The target is a FeoA family protein from Coriobacteriia: MSKLSDAATGDVAVISGVEGDARFVGRVTSIGLTVGCEVQVLQNVRKRPVLVYGRDSVIAVDAEDCARIDVQVRS

The starting binder is a nanobody (VHH): QLQLVESGGGLVQAGGSLRLSCTASGSTEWMGWFRQGPGKEREFVASIYVEDGSTYYVDSVKGRFTISRDNAKNTLYLQMNSLKSEDTAVYYCAAISDLSPGAKLHWGKGTRVTVSS

Co-folded model of the target and the binder:
């Protein structure tokens, strides 16, 4: 099991879980990061938000949030 | 607000090459190319991180497309070689001016690339 924070630049990942209270889950869901969603990690570099692409959008997710989002990395 | 102007699209034979350009009106921290084929959703193609020049490409274009940037001209390029009919799409330049949580992606108007066989 991996976290979005552990995915490397270029990885394709499927959201498998969101760990947090209802406010956190709601916020993550509202930006499009739902269980079963496939995203592509465009940038994951130290000390910067992780950029993911999905649903015709690029989303910047800070490191704290990325550590609470479970993914299954493909490719 | 940040403006992106693409150019370089056109009609090209399969196996041919084309170079796309995108000039940004202001500073950016991330730039990329997307494309939307007929009847398809817009898909990511390639990106470059401005600070360190790191690049990424989707598998379908690796080895054929090269993303680059001229910092002095604030211009993003996409060199497309060995073009295939499946590369036919409107190509969009995209950029993020400041990488922060919730950062907004800015889009260009697109430039059409048609690959004939």
């Amino acid at each position: 099991m991996s976290k979005l924070s552990d995915a490397a630049t270029g990885d394709v990942a499927v959201i498998s879980g969101v760990e947090g209270d209802a406010r956190f889950v709601g916020r993550v869901t509202s930006i499009g990061l739902t269980v079963g969603c496939e995203v592509q990690v465009l940038q994951n570099v130290r000390k910067r938000p992780v950029l993911v692409y999905g649903r015709d959008s690029v989303i910047a997710v800070d490191a704290e949030d990325c550590a609470r989002i479970d993914v299954q990395v493909r490719s | 607000q940040l403006q992106l102007v693409e150019s370089g699209g056109g009609l090209v034979q399969a196996g041919g090459s084309l170079r796309l350009s995108c000039t940004a009106s202001g500073s950016t921290e991330w730039m990329g190319w997307f494309r939307q084929g007929p009847g398809k959703e817009r898909e990511f193609v390639a990106s470059i991180y401005v600070e360190d020049g790191s690049t990424y490409y989707v598998d379908s274009v690796k080895g054929r497309f090269t993303i680059s940037r001229d910092n002095a001209k604030n211009t993003l390029y996409l060199q497309m070689n060995s073009l295939k009919s499946e590369d036919t799409a409107v190509y969009y330049c995209a950029a993020i001016s400041d990488l922060s949580p919730g950062a907004k992606l800015h889009w260009g108007k697109g430039t059409r690339v048609t690959v004939s066989s």

The site centres on the target's strands, where L42, L51, Y53, V58 and A60 offer a largely hydrophobic surface, accompanied by the polar Q43 and the charged R48, D56, D62 and D65. Numbering runs sequentially along each chain, without an antibody scheme, and residues belong to the binder unless marked as the target's. All structures and outcomes here are computed, and none has been checked by experiment.

## Variant 1

With S100R and P101S, predicted affinity is higher than for the starting design. P101 simply rests against target D62, whereas S101 hydrogen bonds with target D62 and D65. Serine brings a hydroxyl and a backbone NH that proline lacks, and R100 only grazes the target, so S101 is the likelier contributor, though neither is tested alone. Meanwhile, D52 gains a salt bridge to target R48 as Y49 loses its hydrogen bond there. This variant becomes the reference, the best design so far, on which further changes are made.

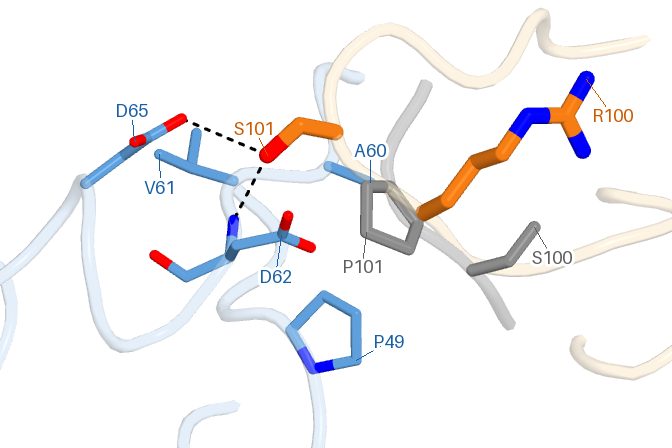
P101S and S100R near target A60, D62 and D65, with old side chains gray, new ones orange and target residues blue. Throughout, dashed lines are the polar contacts of just the one model drawn; the discussion ignores those that don't recur across predictions.

## Variant 2

Computed binding goes up with L105V alone. Both side chains lie against target V58, but V105 adds a backbone-to-backbone hydrogen bond with it. Valine favors an extended backbone, which may help this segment pair with the target strand. The change is kept.

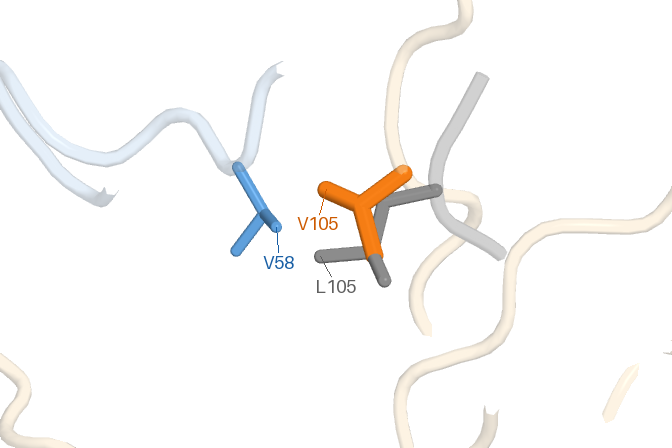
L105V beside target V58.

## Variant 3

W30L with L99N is predicted to be severely damaging. In the reference, W30 covers target L42, L51 and V58 and hydrogen bonds to target Q43, while L99 meets target P49 and L51. The variant cannot be placed reliably on the target, so there are no new contacts to read. Lost hydrophobic coverage is a plausible cause, and the reference stands.

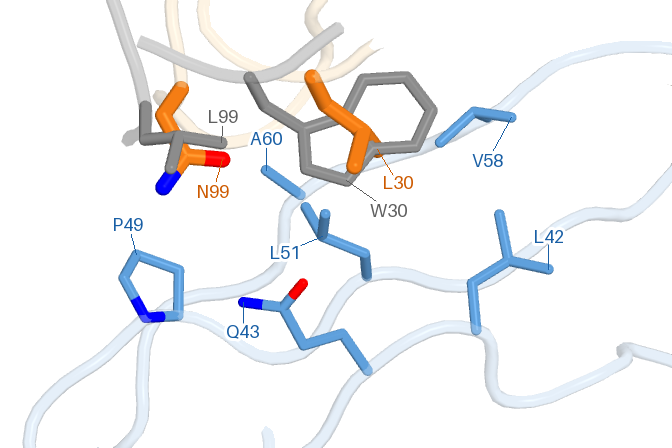
W30L and L99N with target L42, Q43, P49, L51 and V58.

## Variant 4

The predicted effect of Y56L, A103K and V105Y is negative. A103 and V105 make backbone hydrogen bonds to target A60 and V58, respectively, and both bonds disappear. Y105 bonds to the backbone of target D56 instead, and L56 reaches target G10 and L42, but these gains apparently do not repay the lost strand pairing. None of the changes is kept.

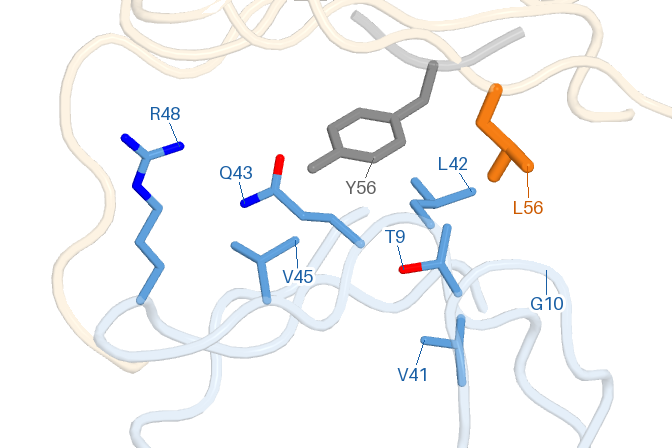
Y56L near target T9, G10 and L42.

## Variant 5

R100N, S101I and K104I lower predicted affinity and are dropped. Isoleucine has no hydroxyl, and the hydrogen bonds from position 101 to target D62 and D65 vanish. Position 104 also loses its contact with target I31, so either loss could contribute.

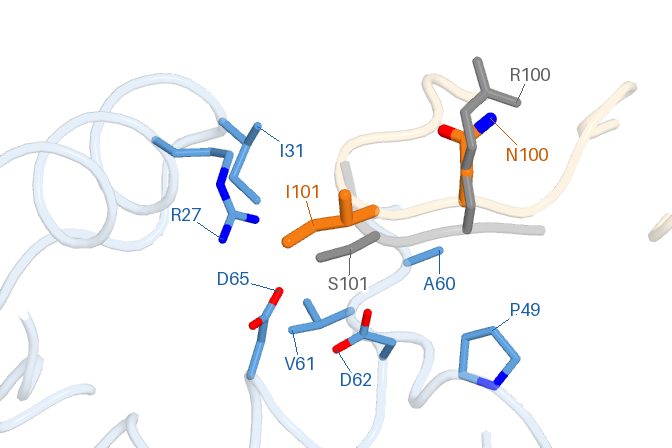
S101I and R100N near target A60, D62 and D65.

## Variant 6

Computed binding goes down with Y49E, Y56H and L99R. E49 forms a salt bridge with target R48 and R99 makes new hydrogen bonds, but R99 also brings a positive charge close to that same target arginine. D52 loses its salt bridge, and W30 its hydrogen bond to target Q43. Repulsion and displaced partners may outweigh the gains. The reference is unchanged.

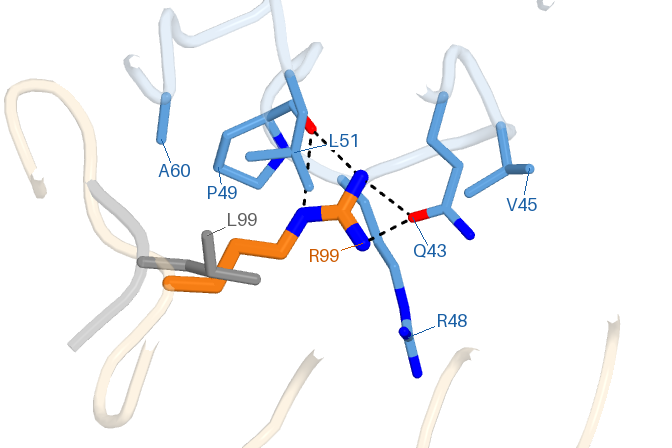
L99R among target Q43, R48, P49 and L51.

## Variant 7

Together, S54N, Y56K and S101F are predicted to be damaging and are set aside. F101 spreads over target R27, I31, V61 and D65, but gives up the serine's hydrogen bonds. As in variant 5, a hydrophobic side chain seems a poor trade beside the target's aspartates, although the accompanying changes may share the blame.

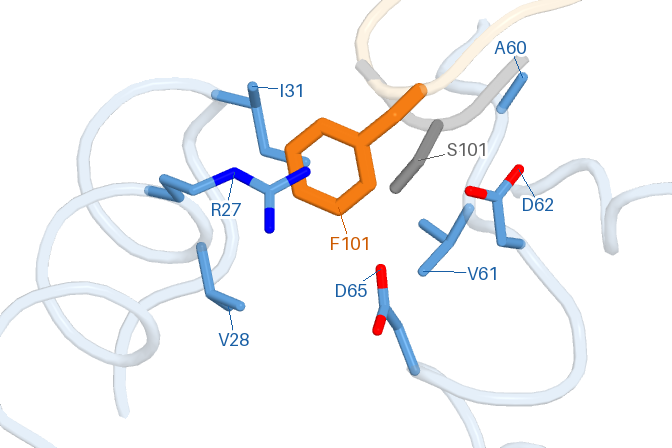
S101F with target R27, I31, V61, D62 and D65.

## Variant 8

The predicted effect of S101N, K104G and V105F is positive, giving a new reference. The contacts explain this only partly. N101 and G104 have no lasting hold on the target, and the backbone bonds to target V58 and A60 go. In exchange, F105 lies across target S57 and V58, W107 contacts target D56 and bonds to its backbone, and S47 bonds to target Q43. The benefit may come from this redistribution as a whole.

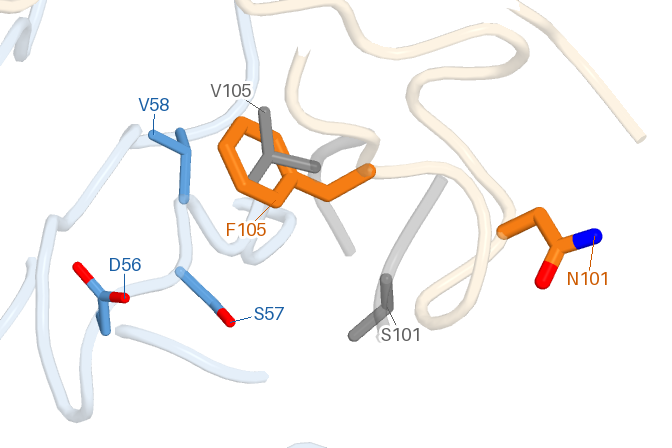
S101N and V105F with target D56, S57 and V58, the old binder superimposed on the new pose.

## Variant 9

With I96A, G102F and A103D, predicted affinity is much lower. A96 no longer reaches target V58, and both W30 and S47 lose their hydrogen bonds to target Q43. F102 finds target I31, apparently too little compensation, while D103 finds no regular partner. The reference stays.

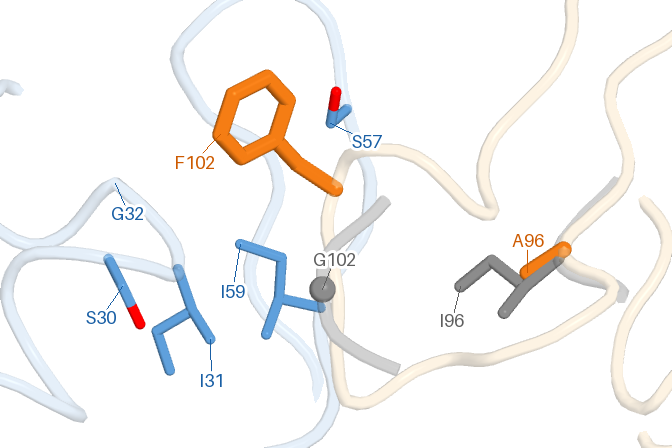
G102F and I96A with target I31, S57 and I59, the old binder superimposed on the new pose.

## Variant 10

Computed binding goes down sharply with I96N, S97A and G102Y, so none is retained. The polar N96 only brushes target V58, and the same hydrogen bonds to target Q43 are lost. Y102 settles against target I31 and I59, but again an added ring accompanies weaker packing at position 96, which makes that position a suspect.

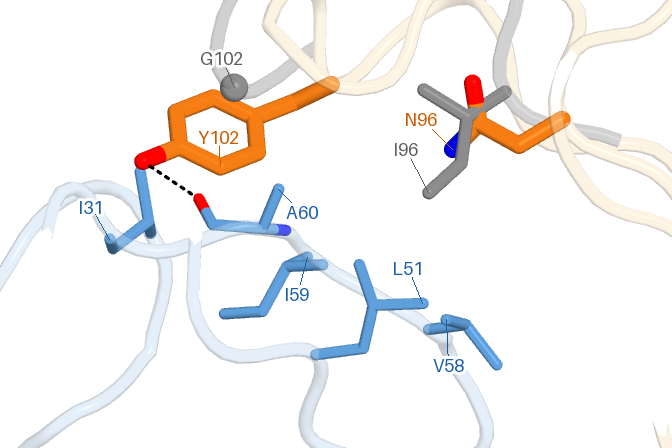
G102Y and I96N near target I31, V58 and I59.

## Variant 11

W30R and D52P have a strongly negative predicted effect and are discarded. They remove the indole that sits on target L51 and V58 and a carboxylate that pairs with target R48. No dependable binding arrangement emerges. Arginine would be expected to suit that hydrophobic patch poorly, but proline could also distort its own loop.

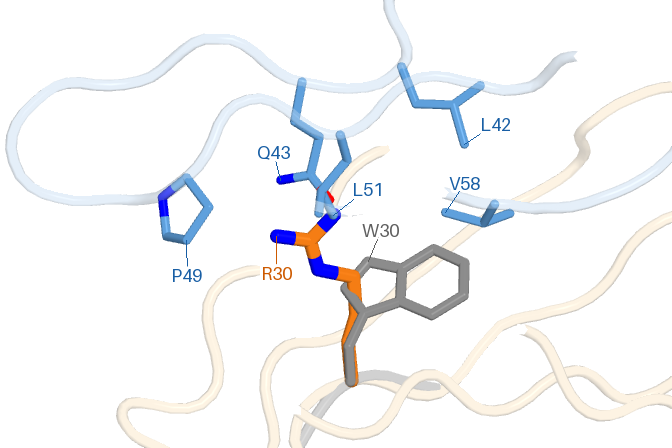
W30R with target Q43, L51 and V58, the variant superimposed on the earlier design's pose.

## Variant 12

Pairing I96A with F105T makes predicted affinity far lower. Both reference side chains press on target V58, and neither replacement does, although T105 hydrogen bonds to its backbone. W30 and W107 also lose hydrogen bonds. A polar contact appears to be no substitute for covering this valine, and the reference holds.

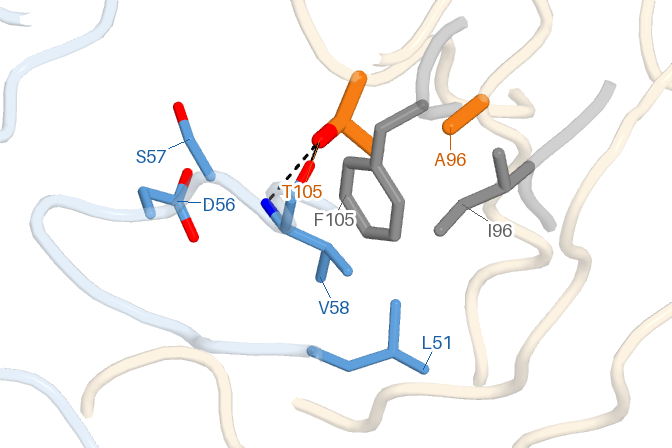
F105T and I96A near target S57 and V58.

## Variant 13

E29D, I96D and S97A are predicted to be highly damaging and are not carried forward. Positions 29 and 97 have no persistent target contact before or after, whereas D96 all but loses touch with target V58. The simplest reading is that a carboxylate cannot do the isoleucine's hydrophobic job, though effects on loop shape remain possible.

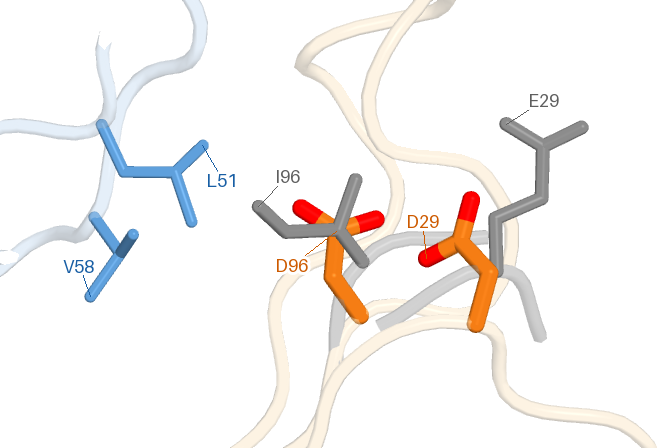
I96D and E29D with target L51 and V58.

## Variant 14

For D52I, I96P and F105V, computed binding goes down. I52 cannot keep the salt bridge to target R48, the binder shifts, and W107 loses its bond to target D56. P96 does contact target L51, V58 and A60, which may explain why the penalty is milder than in the other variants that replace I96. The reference remains in place.

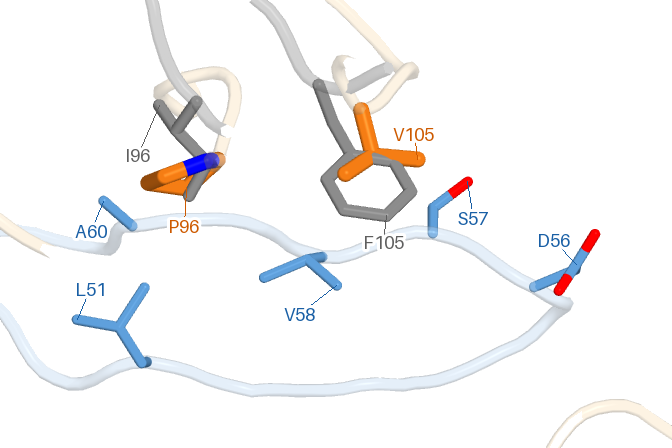
I96P and F105V near target L51, S57, V58 and A60.

## Variant 15

N101S, A103S and G104R are predicted to be advantageous, and all enter the reference. Where N101 has no stable partner, S101 restores hydrogen bonding with target D62 and D65, and L99 returns to target L51. S103 only skims target A60 and R104 makes no sustained contact. Serine at 101 is again the likeliest contributor, without being isolated.

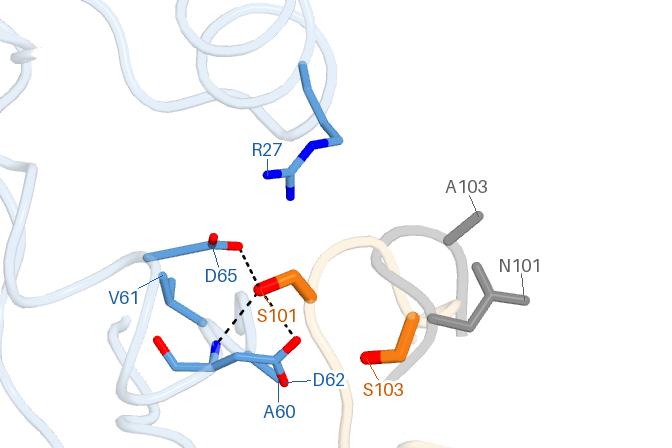
N101S and A103S with target A60, D62 and D65, the old binder superimposed on the new pose.

## Variant 16

Predicted affinity falls steeply with Y56W, S101R and S103I. Despite its complementary charge, R101 does not engage target D62 or D65, and the serine's hydrogen bonds are gone. W56 keeps the tyrosine's partners and I103 reaches target I31 and I59, but E51 loses its salt bridge to target R48. The lost polar interactions probably dominate, and the changes are dropped.

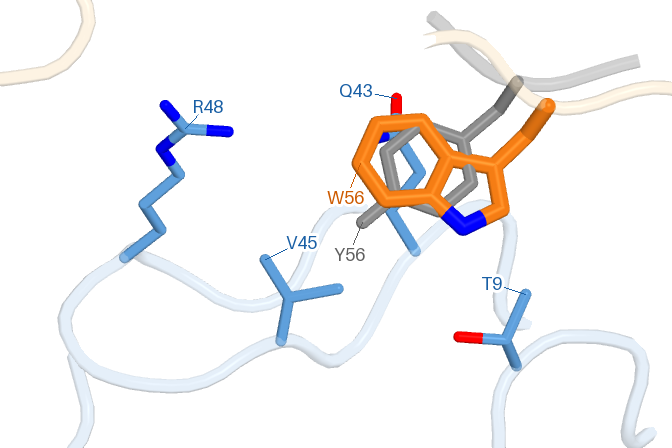
Y56W near target Q43, V45 and R48.

## The resulting design

Variant 15 is the best overall, with a confidently modelled interface and far higher predicted affinity than the start. It carries S100R, P101S, A103S, K104R and L105F.

Its sequence is: QLQLVESGGGLVQAGGSLRLSCTASGSTEWMGWFRQGPGKEREFVASIYVEDGSTYYVDSVKGRFTISRDNAKNTLYLQMNSLKSEDTAVYYCAAISDLRSGSRFHWGKGTRVTVSS

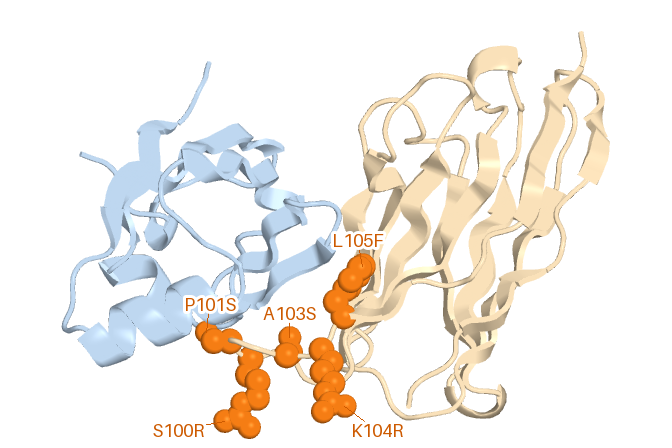
The whole final complex, with the target pale blue, the binder pale orange and side chains that differ from the start as orange spheres.

## What this target wants

The predictions favor hydrophobic coverage of target L51 and V58, supplied by W30, I96, L99 and F105. Every variant replacing W30 or I96 fares worse, though always alongside other changes. At 105, valine with backbone pairing and phenylalanine with broader packing each appear in an improved design.

Around that core, the predictions favor matched polar partners: a small serine at 101 for target D62 and D65, acidic E51 and D52 for target R48, R42 and W107 for target D56, and hydrogen bonds from W30 and S47 to target Q43. They argue against shrinking the core side chains or making them polar, placing a positive charge near target R48, and putting a bulky residue at 101. New hydrophobic contacts with target I31 do not appear to make up for losses at these positions.